Target: ubiquitin thioesterase OTU from flowering plants (Mesangiospermae).

Target sequence: MFISAGITGDGRCLFRSVVHGACLRAGRPVPKENVIQELADDLRTKVVKELIKRRTETEWFLEGDFETYVSDMRRSHVWGGEPELLMSSHVLKVPITVSMWDKRTRCIKAIAEYGHEEYGNEKPVSVLYHDYGHYDLLKTPPLT

Starting binder sequence: NEIADELHIRALKRTQMARKIVKRLRRRGKYNRRARRIAKRFFRAFHKFIRKYRGGAFGEEIDIDELEELLSEMEELLEELEELQ

Computed backbone of the complex, before any changes:
């Protein structure tokens, strides 16, 4: 069982994927898309608060100026990445595993882990990564 | 691009390792100015890597040699961080 995580122009894919995975992990039905979007926006807000709370431990790996980064990340269409996955793990107090479909071996391959040191390895929220969400789009035009 | 995707996975693994090392340095009181400079250069190289890798999503040709060069820089900086532990 896996959920797509992407870095897309829409900006919500990462947070939607985490919300979806958290629901599955909790044994709860996956809500309708409009509810998922609201929960994703709520998660984004909490992730930004967590970035600020943990500034001394996060600032060094953020791109650019800290204040600008967090201000930009509050906007609902700004894409998230590795810092937001790490903060999501802290907000939800669960480990998060990012996986990718490996076409060569036809299997799911874990490529990144967040929060395992603090929250253990039990039942991580699983997120499926599609090469920034543009992988299939770019391969369709130049490959056909 | 399968080669670029493999390099991306390796780059992500290096960021995981770097964050763990910095966490240990902080706990041990060794996250000094030199450590901070190395860590910042490491992530600057990673952000450059990601910008170039992401360019493939917009139809830009991915320069594999450039990605490998950035990853090698990240690996060298990671070794410097490890030596500070």
């Amino acid at each position: 069982m896996f959920i797509s995580a992407g870095i897309t122009g829409d900006g919500r894919c990462l947070f939607r994927s985490v919300v979806h995975g958290a629901c599955l992990r909790a044994g709860r039905p996956v809500p309708k898309e409009n509810v998922i979007q609201e929960l994703a926006d709520d998660l984004r807000t909490k992730v930004v608060k967590e970035l600020i709370k943990r500034r001394t431990e996060t600032e060094w790996f953020l791109e650019g100026d800290f204040e600008t980064y967090v201000s930009d990340m509050r906007r609902s269409h700004v894409w998230g990445g590795e810092p937001e996955l790490l903060m999501s793990s802290h907000v939800l107090k669960v480990p998060i595993t990012v996986s990718m479909w490996d076409k060569r071996t036809r299997c799911i391959k874990a490529i990144a882990e967040y929060g395992h040191e603090e929250y253990g390895n039990e039942k991580p929220v699983s997120v499926l990564y599609h090469d920034y969400g543009h992988y299939d789009l770019l391969k369709t035009p130049p490959l056909t | 691009n399968e080669i670029a995707d493999e390099l991306h996975i390796r780059a992500l693994k290096r960021t995981q390792m770097a964050r763990k090392i910095v966490k240990r340095l902080r706990r041990r009181g060794k996250y000094n100015r030199r450590a901070r400079r190395i860590a910042k250069r490491f992530f600057r190289a990673f952000h450059k890597f990601i910008r170039k890798y992401r360019g493939g999503a917009f139809g830009e040709e991915i320069d594999i040699d450039e990605l490998e060069e950035l990853l090698s820089e990240m690996e060298e900086l990671l070794e410097e961080l490890e030596e500070l532990q």

All structures and outcomes described here are computed predictions, not experimental measurements.

## Mutant 1

What does the swap K13R, in the binder's first helix, do?

Result: The modelled interaction is about as strong as before, so the starting design remains the template, the best design so far. Binder Lys13 only grazes target Ile111. Arginine keeps the positive charge and lies near target Lys109, a like charge that offers no attraction.

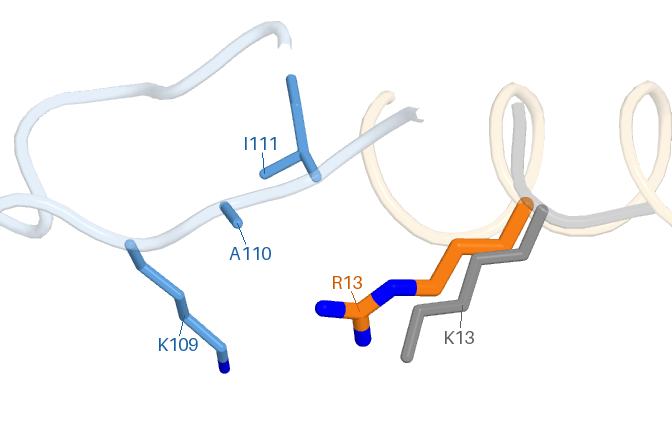
K13R, with the old side chain gray, the new one orange, and target Lys109, Ala110 and Ile111 blue. In every panel, a dashed line is a polar contact in that particular model; the description keeps to bonds found in a majority of the models.

## Mutant 2

How does G56S, in the second helix, fare?

Result: It is expected to reduce affinity and is dropped. Neither glycine nor serine holds a contact with the target, but nearby binder Tyr53 stops packing against target Tyr132, so the cost may be indirect.

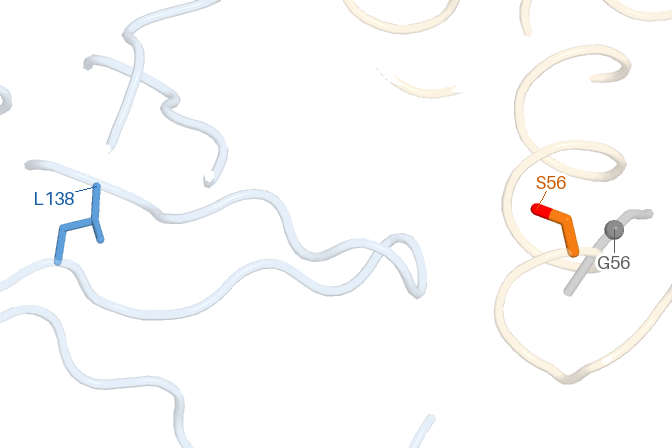
G56S, shown with target Leu138.

## Mutant 3

What if D5Y and A18Q in the first helix join R54H in the second?

Result: The modelled interaction gets much weaker. In the template, binder Asp5 rests on target Met100 near the like-charged Asp131, binder Ala18 brushes target Trp60, and binder Arg54 lies against target Trp79. The mutant cannot be placed reliably, so no single swap can be blamed.

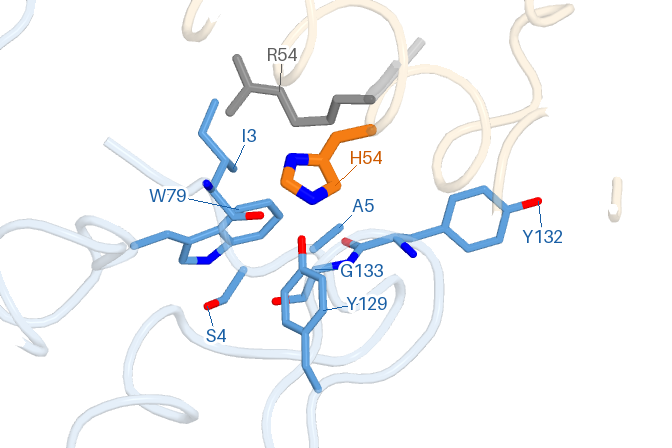
R54H, with target residues including Trp79, Tyr129 and Tyr132.

## Mutant 4

What comes of H47W in the second helix?

Result: Predicted affinity hardly moves, and the template stays. Like binder His47, tryptophan hydrogen-bonds to the target's Phe61 backbone and packs against its Leu62 and Glu63. Both rings carry an NH donor, which may explain the tolerance. Trp47 also reaches target Pro83, while binder Asp5 leaves target Met100.

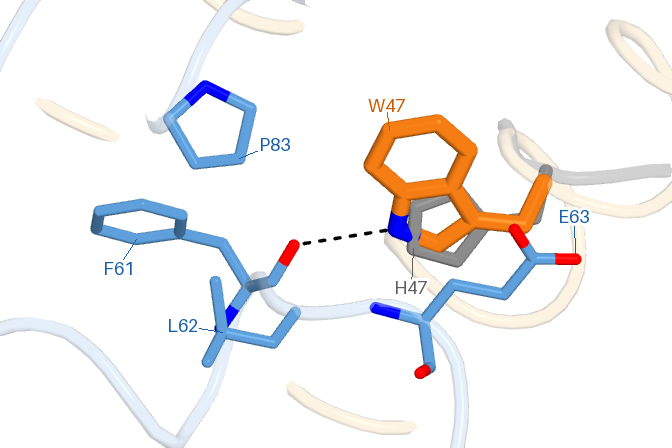
H47W beside target Phe61, Leu62, Glu63 and Pro83.

## Mutant 5

How do K20I in the first helix and H47N and F58W in the second act together?

Result: The set is expected to reduce affinity. Binder Trp58 gains packing against target Trp79, but binder Asn47 keeps only target Glu63, giving up Leu62 and the Phe61 backbone bond. Binder Ile20 loses lysine's faint contact with target Glu117. Binder Gln16 and Arg19 also lose their links to target Glu113 and Phe61, respectively.

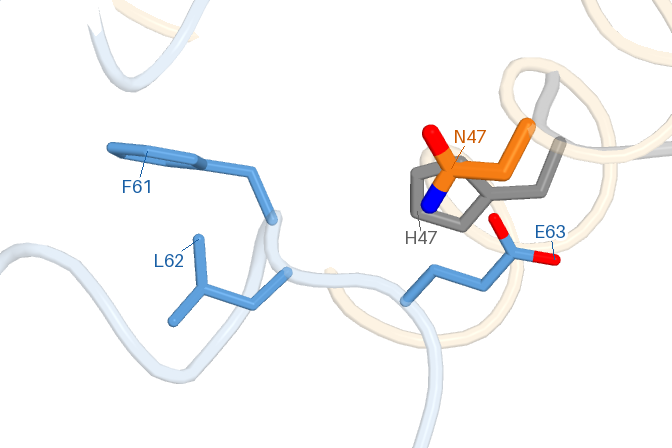
H47N beside target Phe61, Leu62 and Glu63.

## Mutant 6

What is the effect of Q16R in the first helix?

Result: The modelled interaction gets weaker. Binder Gln16 packs against target Ala112 and hydrogen-bonds to the backbone of target Glu113, whereas arginine scarcely meets Glu113. The shorter, neutral amide seems to fit this strand better.

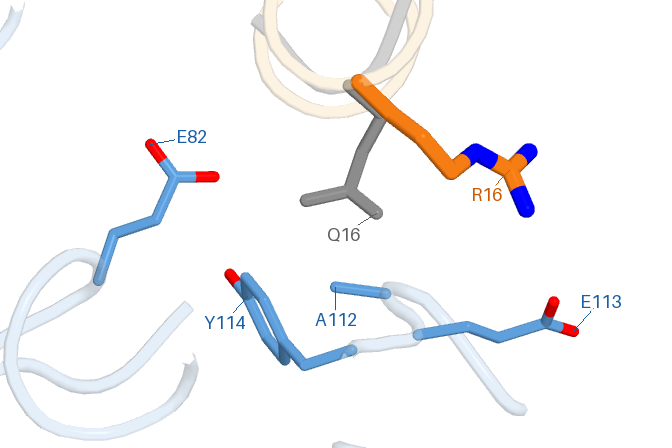
Q16R, with target Glu82, Ala112, Glu113 and Tyr114.

## Mutant 7

What happens with H8F in the first helix plus F43W and A57P in the second?

Result: Predicted binding weakens. Binder Phe8 still meets target Tyr129, and binder Trp43 still meets target Trp60 and Phe61. Binder Pro57 loses a light touch on target His134, and binder Tyr53 comes off target Tyr132. Proline may disturb the helix, but its effect is not isolated.

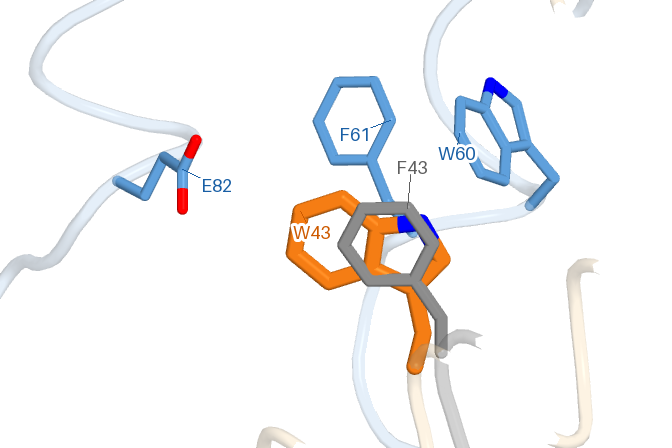
F43W, with target Trp60, Phe61 and Glu82.

## Mutant 8

How does Q16R fare alongside K20Y, also in the first helix, and A57M in the second?

Result: Together they are expected to reduce affinity. Binder Arg16 now forms a salt bridge with target Glu113, binder Met57 packs against target Tyr132, and binder Arg26 gains contacts with target Thr56. However, Gln16's backbone bond to the target is gone, binder Tyr20 finds no partner, and binder Lys23 loses its salt bridge to target Glu117. These losses may outweigh the gains.

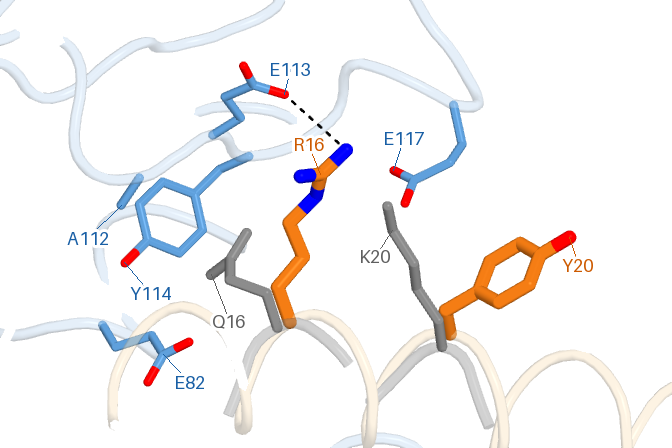
Q16R and K20Y, with target residues including Ala112, Glu113 and Glu117.

## Mutant 9

What about K13F and T15H in the first helix with A57V in the second?

Result: The modelled interaction weakens. The template's Thr15 hydrogen-bonds to target Glu82, while its Lys13 and Ala57 only skim target Ile111 and His134. The mutant's position is too uncertain for contacts to explain the outcome.

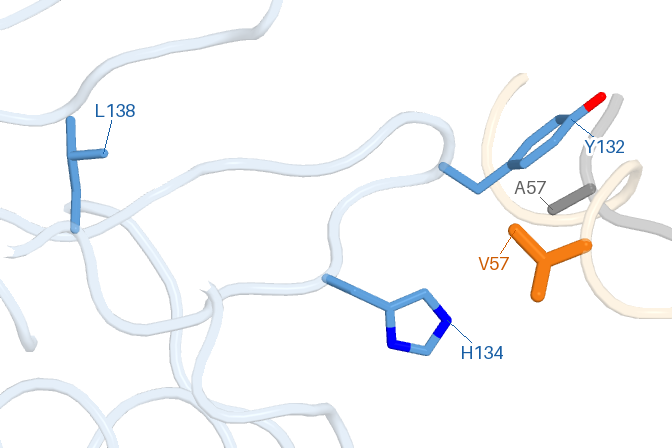
A57V, with target Tyr132, His134 and Leu138.

## Mutant 10

What does F43L do in the second helix?

Result: This swap is expected to reduce affinity. Binder Phe43 lies against both Trp60 and Phe61 of the target, while leucine reaches only Phe61, suggesting that a broad ring suits this aromatic pair. Binder Thr15 and His47 also lose hydrogen bonds, although binder Arg19 and Arg26 gain some packing.

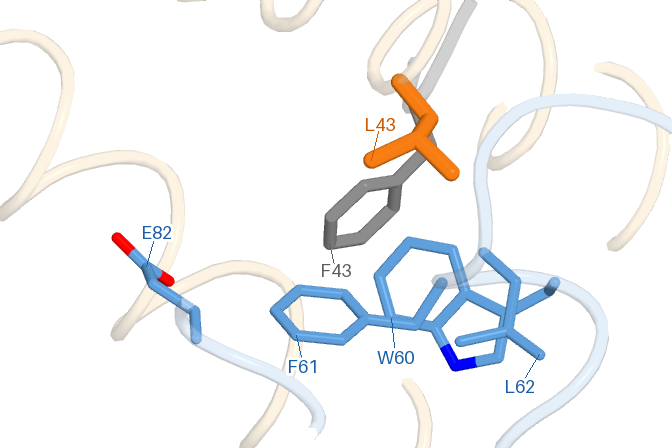
F43L, with target Trp60, Phe61, Leu62 and Glu82.

## Mutant 11

What follows from Y31D, in the loop between the first two helices, with F46Q and R54I in the second?

Result: Predicted affinity falls sharply. The swaps remove binder Arg54, which rests on target Trp79, and two rings that lightly touch target Trp60 and Glu82. No dependable arrangement of the complex emerges, leaving the cause open.

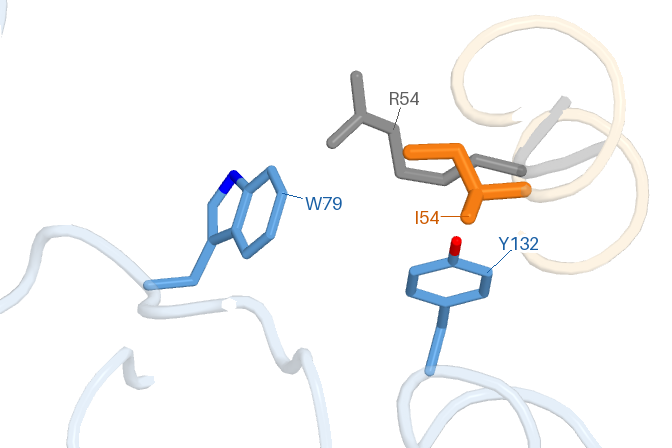
R54I, laid onto the template's pose, with target Trp79 and Tyr132.

## Mutant 12

What follows from Y31W in that loop with Y53Q and G56A in the second helix?

Result: The modelled interaction gets stronger, and this mutant becomes the template. Binder Trp31 packs against target Trp60, which tyrosine only brushed, and binder Lys40 joins it. Binder Ala56 settles against target Tyr132 as binder Gln53 largely lets go of it. The added nonpolar contact plausibly offsets binder Gln16's lost bond to target Glu113, though no swap can be credited alone.

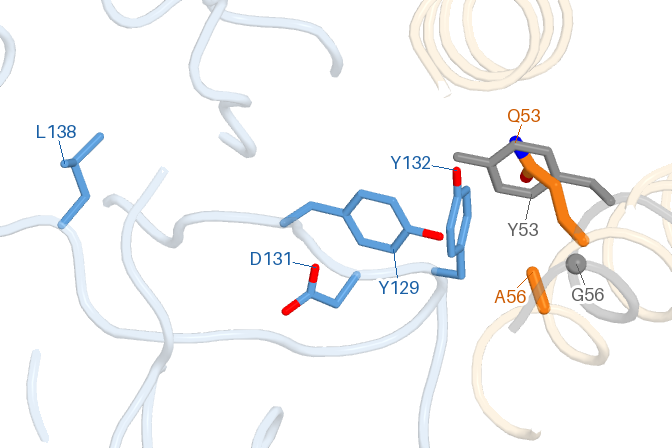
Y53Q and G56A, with target Tyr129, Asp131, Tyr132 and Leu138.

## Mutant 13

How does the new template respond to H47F in the second helix?

Result: The modelled interaction becomes far weaker. Here binder His47 hydrogen-bonds to the backbone of target Phe61 and Glu63. Phenylalanine packs against the same loop but has no polar atoms for those bonds, unlike the tolerated tryptophan, so a donor appears to matter. Binder Arg54 also loses its bond to the backbone of target Gly80.

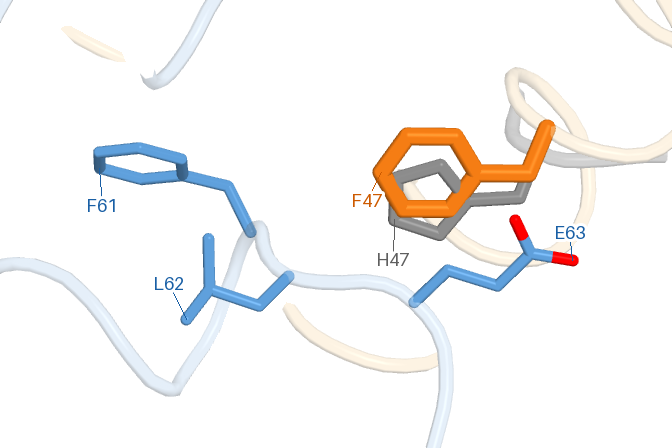
H47F beside target Phe61, Leu62 and Glu63.

## Mutant 14

What do A39V, K40G and A57R, all in the second helix, do together?

Result: Expected affinity is essentially unchanged, and the swaps are not kept. Binder Val39 stays against target Trp60, while binder Gly40 gives up that contact. Binder Arg57 extends beyond target Tyr132 to Trp79 and His134, so gain and loss may cancel.

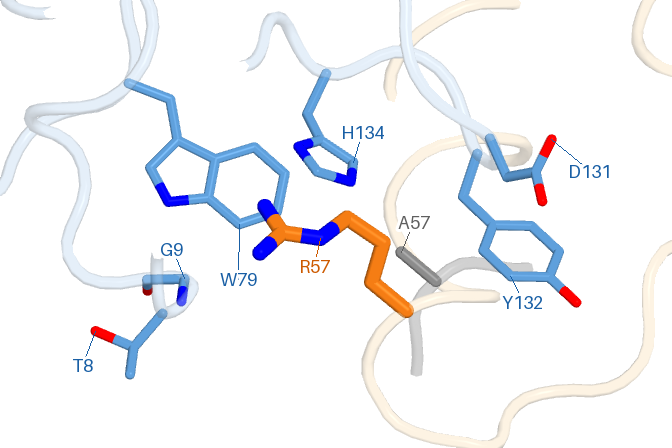
A57R, with target residues including Trp79, Tyr132 and His134.

## Mutant 15

What if A4G and L12M in the first helix accompany H47R in the second?

Result: The modelled interaction holds about level, and the template stays. Binder position 4 makes no lasting contact either way, and binder Met12 adds target Glu82 to its packing against Ile111. Binder Arg47, another donor, keeps the bond to target Phe61 but not the one to Glu63. Binder Gln16 and Arg19 gain bonds to the target's Glu113 backbone, while Arg19 leaves target Trp60 and Phe61.

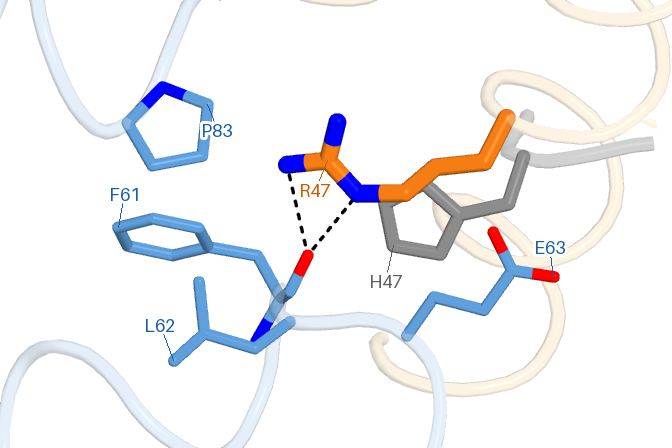
H47R beside target Phe61, Leu62, Glu63 and Pro83.

## Mutant 16

How do R26H in the first helix and A39R and H47I in the second fare?

Result: They are expected to reduce affinity greatly. In the template, binder Arg26 hydrogen-bonds to target Thr56, and binder Ala39 sits against target Trp60. Arginine might crowd that ring, and isoleucine cannot make binder His47's hydrogen bonds, but without a trustworthy structure these remain guesses.

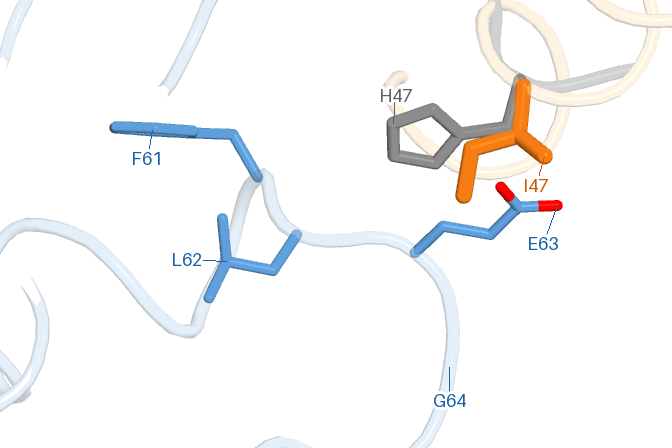
H47I, laid onto the template's pose, with target Phe61, Leu62, Glu63 and Gly64.

## Mutant 17

What does H8F, in the first helix, do alone?

Result: It is expected to enhance affinity and joins the template. Binder Phe8 keeps histidine's packing against target Tyr129 and adds Ile111, suggesting that these strands prefer a nonpolar ring. Binder Leu12 also gains target Ala112, and binder Gln53 hydrogen-bonds to target Tyr129. In mutant 7, the companion swaps or the earlier template may have masked this benefit.

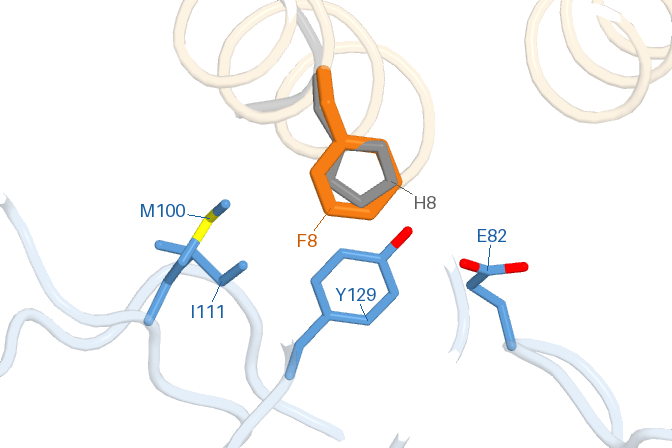
H8F, with target Glu82, Met100, Ile111 and Tyr129.

## Mutant 18

What comes of L12Y and V22S in the first helix with F43H in the second?

Result: The modelled interaction gets much weaker. Binder Tyr12 keeps leucine's contacts and adds hydrogen bonds to target Tyr114 and Tyr135. Yet binder Ser22 and His43 both lose target Trp60. Uncovering that large ring is a plausible cost, though the swaps are not tested separately.

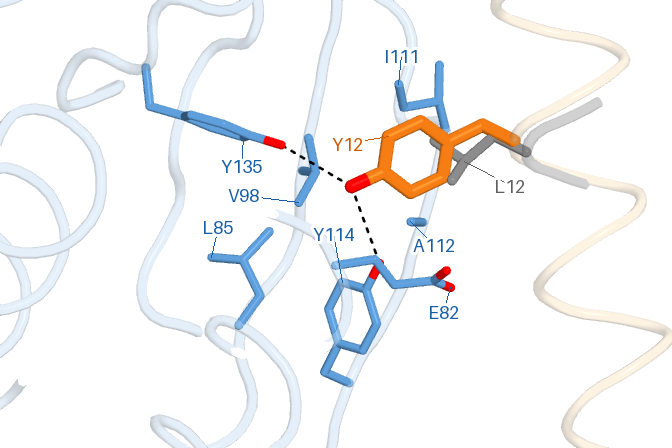
L12Y, with target residues including Ile111, Tyr114 and Tyr135.

## Mutant 19

What is the effect of A35V in the second helix?

Result: Predicted affinity stays about the same, and the swap is not kept. Neither side chain engages the target. Elsewhere, binder Thr15 and Arg19 gain polar contacts with target Glu82, while binder His47 and Arg54 lose bonds to the backbone of target Glu63 and Gly80.

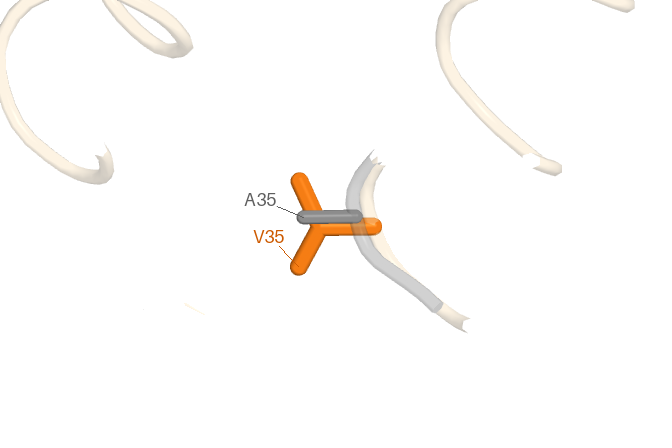
A35V, with no target residue near enough to be drawn.

## The best design

Mutant 17 is the best overall, carrying H8F, Y31W, Y53Q and G56A. Its modelled interaction is much stronger than the starting design's, and its interface is predicted with confidence.

Final binder sequence: NEIADELFIRALKRTQMARKIVKRLRRRGKWNRRARRIAKRFFRAFHKFIRKQRGAAFGEEIDIDELEELLSEMEELLEELEELQ

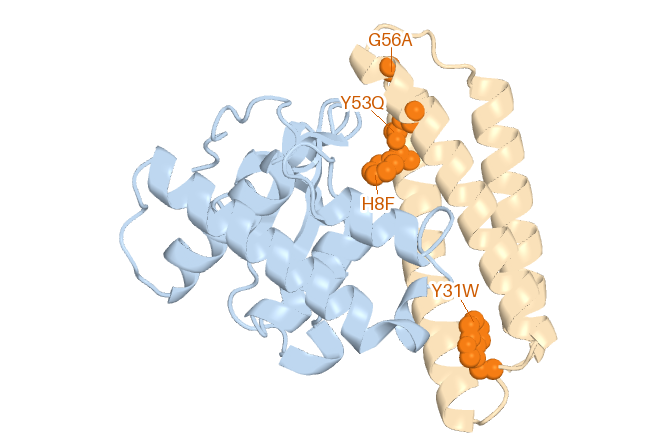
The final complex, with the target pale blue, the binder pale orange and the side chains changed from the start as orange spheres.

## What does this target want from a binder?

The predictions favor a well-covered target Trp60, surrounded by binder Arg19, Val22, Trp31, Ala39, Lys40 and Phe43, with Phe43 also reaching target Phe61. At binder position 47, they favor a hydrogen-bond donor for that loop's backbone: histidine serves, and mutants carrying tryptophan or arginine hold level.

Along the target's strands, they favor nonpolar binder Phe8, Ile9 and Leu12 around target Ile111, and glutamine over arginine at binder position 16. Binder Ala56 packs against target Tyr132, and binder Arg54 against target Trp79. Both mutants replacing Arg54 have much weaker predicted binding, though each carries other swaps. Salt bridges join binder Glu6 to target Arg104, binder Lys23 to target Glu117 and Glu118, and binder Arg51 to target Glu63.

In the binder, the predictions argue against a purely nonpolar side chain at 47, serine at 56, and smaller or polar replacements at 22 and 43 that uncover target Trp60, even when new contacts appear elsewhere.